Student: The target is ribose-phosphate pyrophosphokinase 1 (prs1) from Archaeoglobus fulgidus.

Target sequence: MVILVGGTNGLMALKVAKISGLPLCYSHVDRYPDGEKYFRFASNIDGEDVVIFNSMHPNPDEIIFETLLIAETAYSNGARSVTCVFPYFAYARSLDTVKGEALPIKTVVKVLKAAGVKKIITVDFHLQENVFGVEHVDLTGMEKLAEYCLEEFSDSFTVLAPDEKAAFWAEKFAAKANCDVVALRKIRIDAENVIIDDLRTGVEGDVVIVDDIVSTGGTVCQAARIAKRAGARRVFVACTHAILARDAMMRILESGIEDIVSTDTILSPVSHVSVADVIASALS

Starting minibinder: SPEDKIEELAQLIEKLVDRIEKLASKGDPRELLKEIYELAEAIWRLLEEALKLGNPDIAEEVIQLAEAILDLLEEIYNLARQGSPEKLRDKIKRLAELIQTLKDKLEQLS

Co-folded model of the target and the binder:
């Protein structure tokens, strides 16, 4: 088994290789003058099981195509199998569509299978089910995030799920942190309007808001305001994937959130928690 | 080409460091944190482009420098939140040194 360096998540590949002791293989990645991708293995991979690392952010379409190109090239050069590690897997927003709407996860899965990908490894995959039709291992960063929050944020806190869907992630986090979980609920005022219900009881002390993804920050900022009204001393955020779209960092900092941490599935100034050891264990 | 993108990103990083130094002494803390975020993204793109060259010696250098750069970015982020302009400026100078070291290594090995 060899780990390819040269995908869009090469730093994760290097960390995983260091921890696992697995050998590296190298590639040259470039573009022709017209913008077409160029790829070539710079190592002999004949007879090897090749592991590709490609977190699908910020350019998911380019990264998906690069993955297909690498997988095909690996098999053409005698690779025995291709495993893809997608620390962040894009296009996993929902399985529900309205009339005429694309379901891009279906397309992505189809082309990955067609390229001969044998196994897919993800971290905190948003859909929480196997949609791939190949071997899928979904790992979690929630235990590592919980350890970080206990050490760096507060030695005692309540875990707050900002909505019902986030409760799944919050429970995993809270199990490691040995603390209580409170989940916020949405109240439907009418067919088109929803508000988040206030906490029924007060909250004292520190609170950590937990979710898998923080994108624009709107949900965590609203949850932070509710926690403060209920009596929270300090409010923190922990998430696996910090997308932080548009002006999210400024919105979060202005909302009274004390700090935010994420894993390194997406690199950012807040990606202080590495999941490389969790991934390395899954490759052994 | 990865080489062209590396040069482009290195120039962007130099400009971002200069802006952050100015903001650290007189700027709006919100704008300072925004620029630090852009700097972190540019640095990761530079490191990823360097790894695309397919050179094992570059990969080894990237491992050593990437850990130091990422740790320093975390310190800079925390100092910017705290509003500690003198300590922040010292850390930004250290970051600029590490980035120049990476650039010099990439040129030497290319």
């Amino acid at each position: 088994m060899v780990i390819l360096v040269g995908g869009t998540n090469g730093l994760m590949a290097l960390k995983v290789a260091k921890i696992s002791g697995l050998p590296l293989c190298y590639s040259h990645v470039d573009r022709y003058p017209d913008g077409e991708k160029y790829f070539r293995f710079a190592s002999n991979i004949d007879g090897e099981d090749v592991v590709i690392f490609n977190s699908m952010h910020p350019n998911p379409d380019e990264i998906i195509f690069e993955t297909l190109l690498i997988a095909e090239t690996a098999y053409s050069n005698g690779a025995r199998s291709v495993t893809c590690v997608f620390p962040y897997f894009a296009y996993a927003r929902s399985l529900d569509t309205v009339k005429g709407e694309a379901l891009p996860i279906k397309t992505v899965v189809k082309v990955l299978k067609a390229a001969g990908v044998k196994k897919i490894i993800t971290v905190d995959f948003h859909l929480q089910e196997n949609v791939f039709g190949v071997e899928h291992v979904d790992l979690t960063g929630m235990e590592k995030l919980a350890e970080y929050c206990l050490e760096e944020f507060s030695d005692s806190f309540t875990v707050l799920a900002p909505d019902e869907k986030a409760a799944f992630w919050a429970e995993k986090f809270a199990a490691k942190a040995n603390c209580d979980v409170v989940a916020l609920r949405k109240i439907r005022i009418d067919a088109e309007n929803v508000i988040i219900d206030d906490l029924r009881t007060g909250v004292e002390g520190d609170v950590v808001i937990v979710d898998d993804i923080v994108s624009t920050g709107g949900t965590v900022c609203q949850a932070a305001r509710i926690a403060k009204r209920a009596g929270a001393r300090r409010v923190f955020v922990a998430c696996t994937h910090a997308i932080l779209a548009r002006d999210a960092m400024m919105r979060i900092l202005e909302s009274g959130i004390e700090d935010i941490v994420s894993t390194d599935t997406i690199l950012s100034p807040v990606s202080h928690v590495s999941v490389a050891d969790v991934i390395a264990s899954a490759l052994s | 080409s990865p080489e062209d993108k590396i040069e482009e990103l290195a120039q962007l990083i130099e400009k971002l460091v200069d802006r952050i130094e100015k903001l650290a002494s007189k700027g709006d803390p919100r704008e300072l944190l925004k620029e630090i975020y852009e700097l972190a993204e540019a640095i990761w793109r530079l490191l990823e482009e360097a790894l695309k060259l397919g050179n094992p010696d570059i990969a080894e250098e990237v491992i050593q420098l990437a850990e130091a750069i990422l740790d320093l970015l975390e310190e800079i982020y925390n100092l910017a939140r705290q509003g500690s302009p003198e300590k922040l400026r010292d850390k930004i100078k250290r970051l600029a040194e590490l980035i120049q070291t990476l650039k010099d290594k990439l040129e030497q090995l290319s």

All structures and binding outcomes here are predictions, not measurements, and may be mistaken.

What do the binder changes Leu47Phe and Leu73Trp do in the first trial?

Tutor: They come out ahead in the prediction and become the incumbent, the best design so far. On binder helix 2, Phe47 keeps leucine's contact with target Leu11, offering a broader nonpolar face. On helix 3, Trp73 reaches target Pro269, whereas Leu73 has no steady partner. Either could explain the gain.

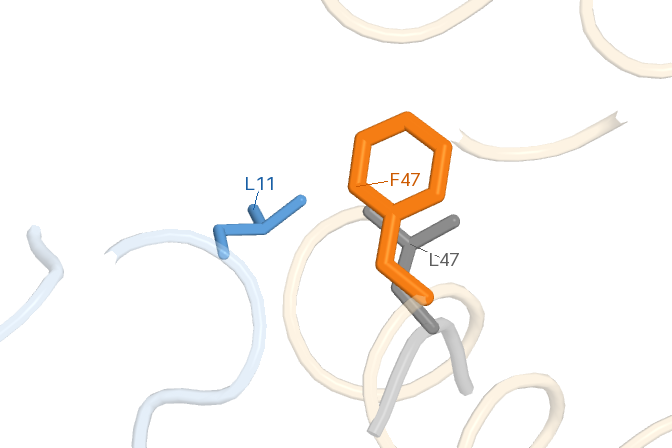
Leu47Phe beside target Leu11, with the old side chain gray, the new one orange and the target blue. Dashes in these pictures mark polar contacts in a single prediction; the description keeps to bonds found in a majority of the models.

Student: What about Lys34Glu with Trp73Leu?

Tutor: That comes out far behind, so the incumbent stays. Binder Lys34, on helix 2, grazes target Arg246 and Met250, and Trp73 meets target Pro269. The changed binder cannot be placed reliably, so there are no new contacts to explain the drop.

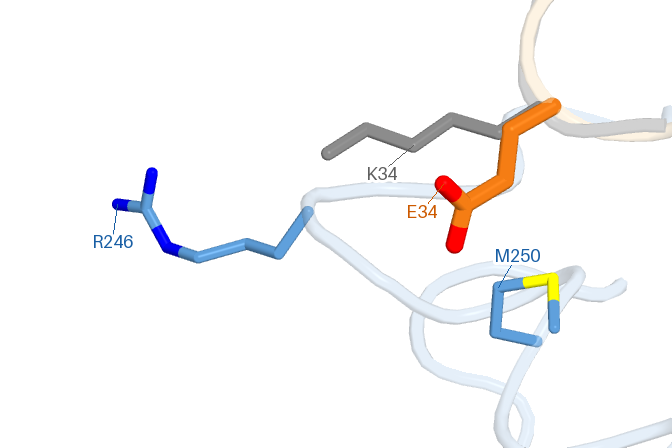
Lys34Glu with target Arg246 and Met250.

Student: And Leu51Phe with Trp73Leu?

Tutor: This pair falls behind. Binder Leu51, on helix 2, nestles against target Val5, Gly10 and Leu14, while phenylalanine keeps only Leu14, suggesting that the ring fits poorly. Binder position 73 also loses its contact, and binder Glu67 its salt bridge to target Lys18.

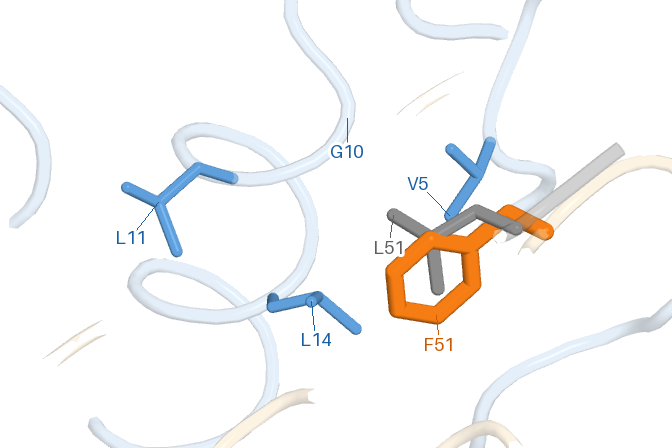
Leu51Phe with target Val5, Gly10, Leu11 and Leu14.

Student: How does Ala40Ser fare with Trp73Leu?

Tutor: It comes out slightly ahead, and both changes carry forward. On helix 2, binder Ser40 rests against target Pro269 as alanine does. Binder Leu73 gives up tryptophan's contact with that proline, so that contact seems dispensable.

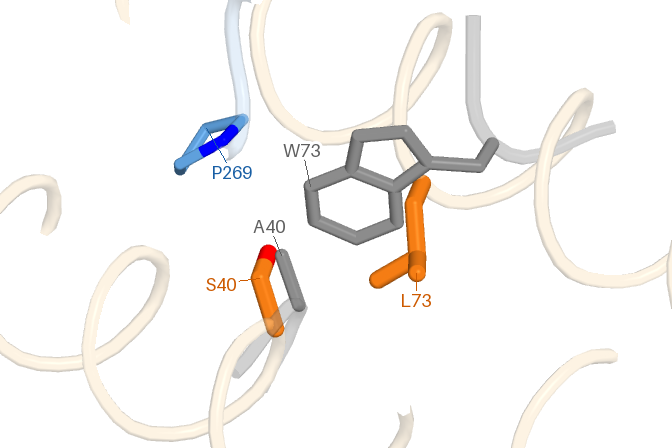
Ala40Ser and Trp73Leu with target Pro269.

Student: What happens with Ser40Met alone?

Tutor: The prediction puts it behind. Methionine still meets target Pro269, and some contacts appear elsewhere, but binder Lys52 and Gly54 lose their backbone hydrogen bonds to target His28 and Ser27. The longer side chain may shift the binder away from that strand.

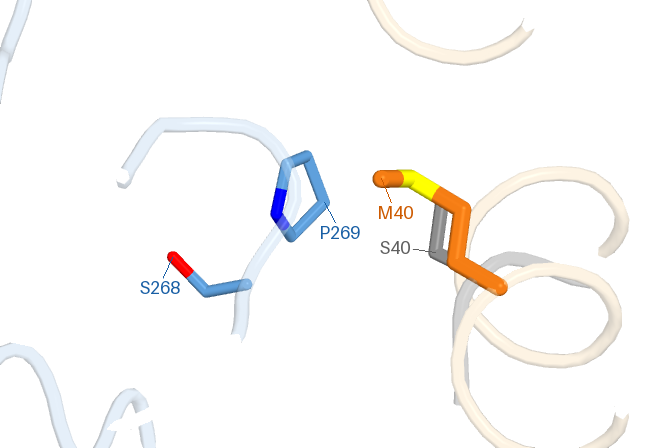
Ser40Met with target Ser268 and Pro269.

Student: And Lys34Leu with Ser40Ala?

Tutor: They land far behind. Binder Leu34 sits more firmly on target Met250 than lysine does, but neighboring binder Leu33 loses its hold there. Binder Ala40 keeps the contact with target Pro269. Since earlier incumbents carry that alanine, losing the lysine is the likelier cause, though the contacts hardly explain so large a drop.

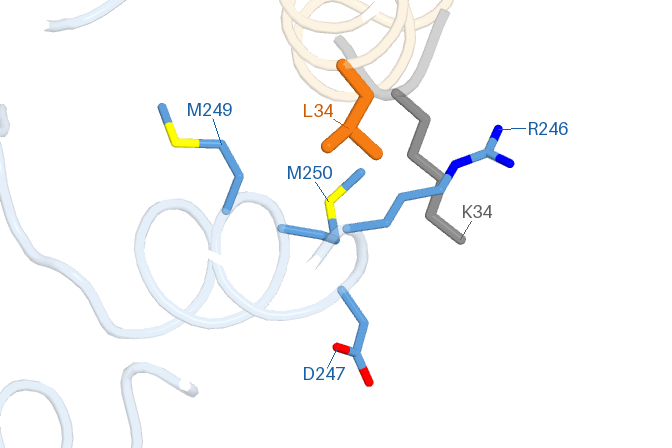
Lys34Leu with target Arg246, Asp247, Met249 and Met250.

Student: What about Tyr37Trp with Ser40Ala?

Tutor: It comes out about level, leaving the incumbent in place. On helix 2, binder Trp37 keeps tyrosine's contacts with target Leu244, Met249 and Pro269 and adds Ser268 and Val270, while binder Ala40 stays against the proline. Touching more of the target brings no evident benefit here.

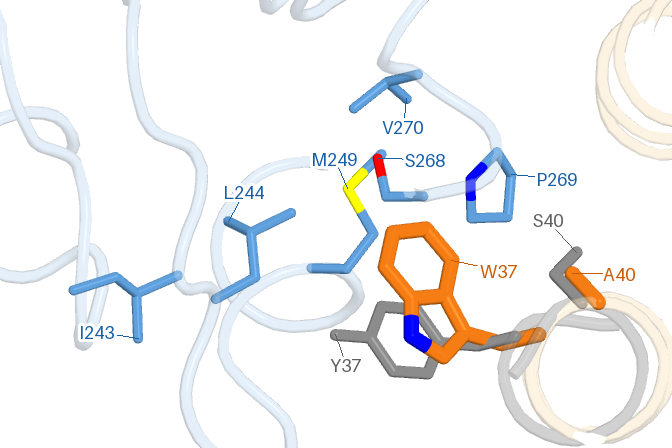
Tyr37Trp and Ser40Ala with target Ile243, Leu244, Met249, Ser268, Pro269 and Val270.

Student: And Ser40Ala with Ile63Phe?

Tutor: This trial edges ahead in the prediction and becomes the incumbent. On helix 3, binder Ile63 meets only target Leu14, whereas phenylalanine also reaches Lys15 and Lys18, perhaps lying along their nonpolar stems. Binder Ala40 still touches target Pro269. The small gain cannot be assigned to either change alone.

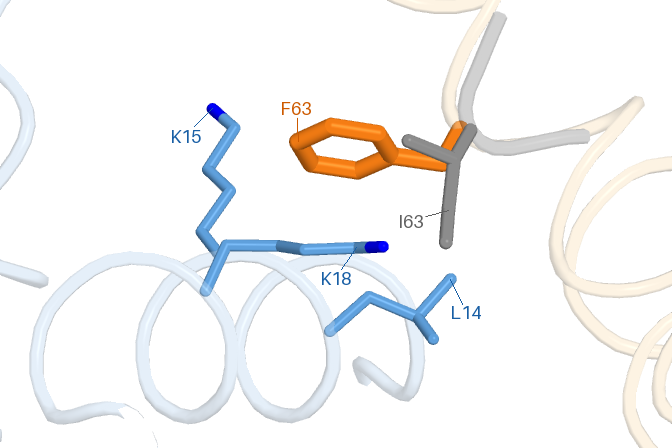
Ile63Phe with target Leu14, Lys15 and Lys18.

Student: How do Arg45Leu and Phe63Ile do?

Tutor: They come out behind. Binder Ile63 keeps target Leu14 but gives up both lysines. Binder position 45, on helix 2, has no steady target contact as arginine or leucine, so any part it plays is unexplained.

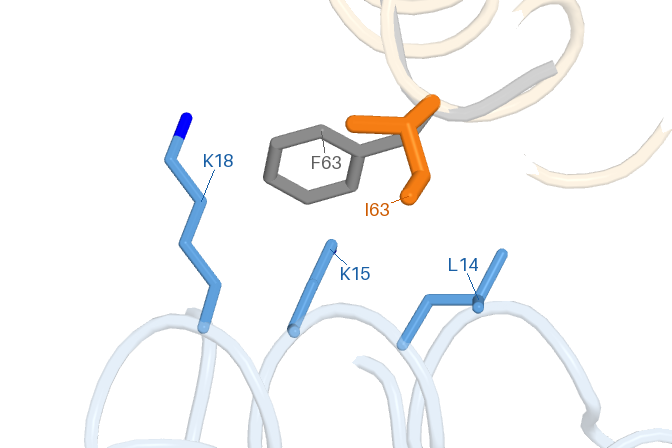
Phe63Ile with target Leu14, Lys15 and Lys18.

Student: What if Tyr37Phe accompanies Phe63Ile?

Tutor: The result is roughly a tie, and neither is kept. Binder Phe37 retains target Pro269 and trades Leu244 for Met249, while binder Ile63 again touches only target Leu14. The tyrosine's hydroxyl appears unnecessary.

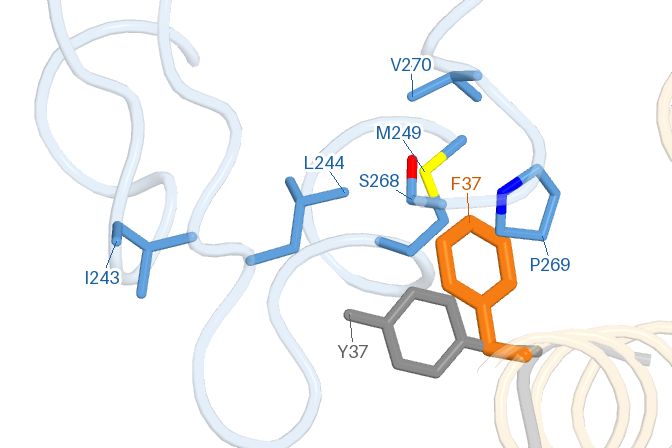
Tyr37Phe with target Ile243, Leu244, Met249, Ser268, Pro269 and Val270.

Student: And Phe63Ile with Leu70Trp?

Tutor: That finishes behind the incumbent. On helix 3, binder Leu70 just brushes target Leu11, while tryptophan lies against target Leu267 and Ser268. Binder Ile63 loses the target lysines, and binder Leu33 loses target Met250. The bulky ring may disturb how the helices sit.

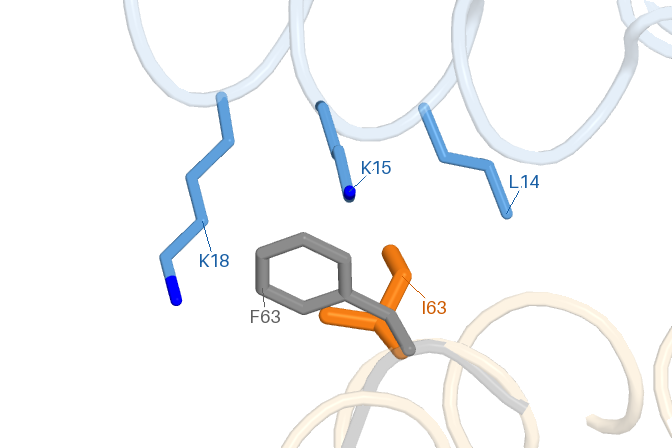
Phe63Ile beside target Leu14, Lys15 and Lys18.

Student: What about Asn55Asp with Phe63Ile?

Tutor: The prediction is about even, so the incumbent stands. Binder position 55, in a loop, has no steady partner with or without the negative charge. Binder Ile63 loses target Lys15 but keeps Leu14 and Lys18, again suggesting that the ring is optional.

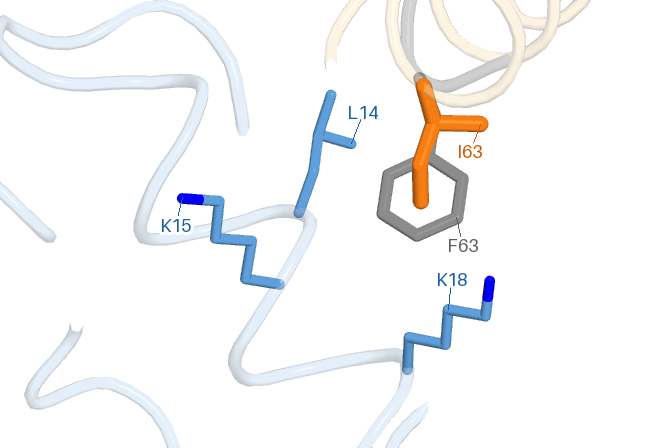
Phe63Ile shown with target Leu14, Lys15 and Lys18.

Student: How do Ala40Trp and Leu70Met fare?

Tutor: Together they come out behind. Binder Trp40 keeps target Pro269 and adds a hydrogen bond to the Ser268 backbone, while binder Met70, like leucine, only skims target Leu11. However, binder Tyr77 loses its hydrogen bond to target Asp259 and its contact with Val270. As with Ser40Met, bulk at position 40 may cost contacts elsewhere.

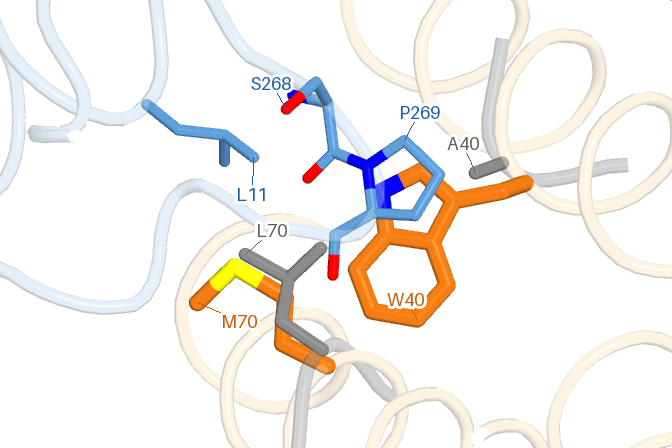
Ala40Trp and Leu70Met with target Leu11, Ser268 and Pro269.

Student: And Glu41Met with Phe63Ile?

Tutor: They move slightly ahead, and both are kept. On helix 2, binder Glu41 has no steady partner, whereas methionine lightly touches target Leu267, Ser268 and Pro269. Binder Ile63 retains only target Leu14, and binder Leu70 settles onto target Leu11. A flexible, uncharged side chain at 41 may suit the largely nonpolar loop, though this trial does not isolate it.

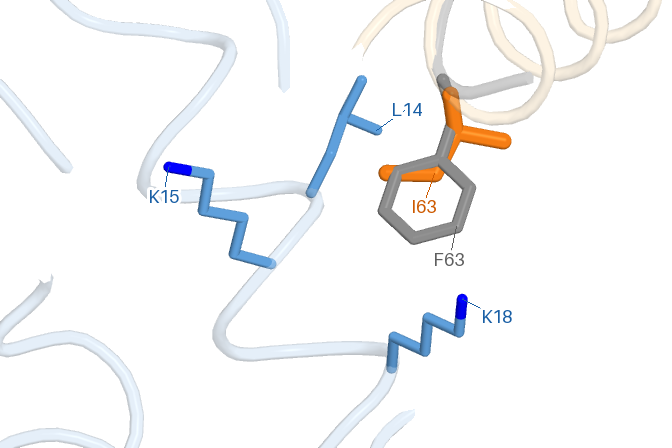
Phe63Ile alongside target Leu14, Lys15 and Lys18.

Student: What does Met41Phe do?

Tutor: It comes out behind in the prediction. The ring grazes only target Leu267, and among other shifts, binder Glu74 loses its hydrogen bond to target Tyr148. A rigid ring may follow this loop less well than methionine.

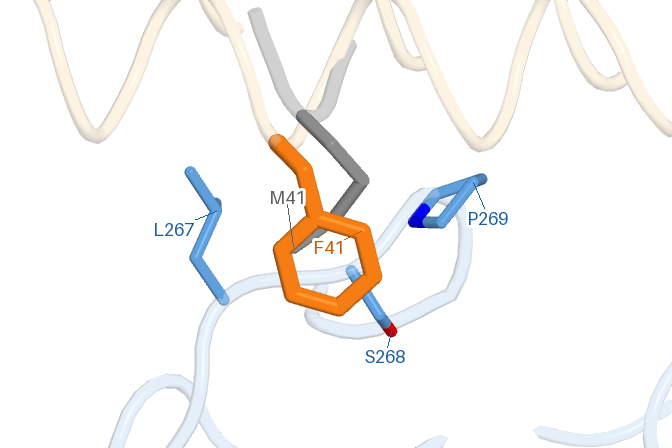
Met41Phe with target Leu267, Ser268 and Pro269.

Student: Which design is best overall?

Tutor: The incumbent, which differs from the start only by Glu41Met and Leu47Phe. It comes out far ahead of the start in the prediction, with a confidently modelled interface.

Final sequence: SPEDKIEELAQLIEKLVDRIEKLASKGDPRELLKEIYELAMAIWRLFEEALKLGNPDIAEEVIQLAEAILDLLEEIYNLARQGSPEKLRDKIKRLAELIQTLKDKLEQLS

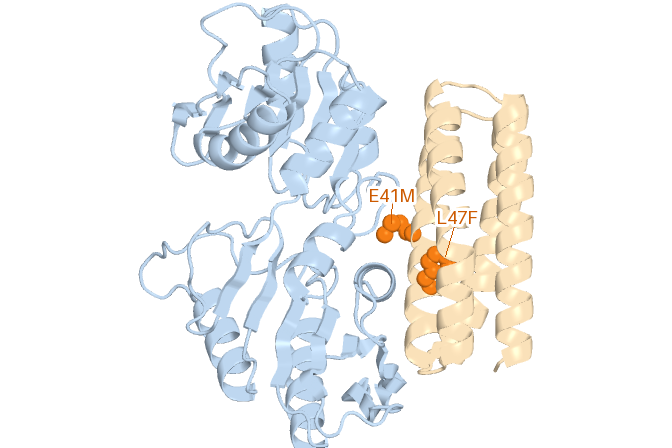
The final complex, with the target pale blue, the binder pale orange and side chains that differ from the start as orange spheres.

Student: So what does this target want from a binder?

Tutor: The predictions favor nonpolar side chains against the target helix bearing Leu11 and Leu14: on the binder, Phe47, Leu51, Leu70 and either isoleucine or phenylalanine at 63. Against the target loop around Pro269, they favor an aromatic at binder position 37, a small alanine or serine at 40, and methionine over phenylalanine at 41.

Polar contacts flank these patches in the model, although no trial changes the residues making them. Binder Lys52 and Gly54 pair their backbones with a target strand, and binder Arg30 and Arg81 form salt bridges with target Glu254 and Asp259.

The predictions argue against bulk at binder position 40 and, from paired changes only, against replacing Lys34 or putting large rings at 51 or 70. They favor preserving the fit of the whole interface over simply adding contacts at one spot.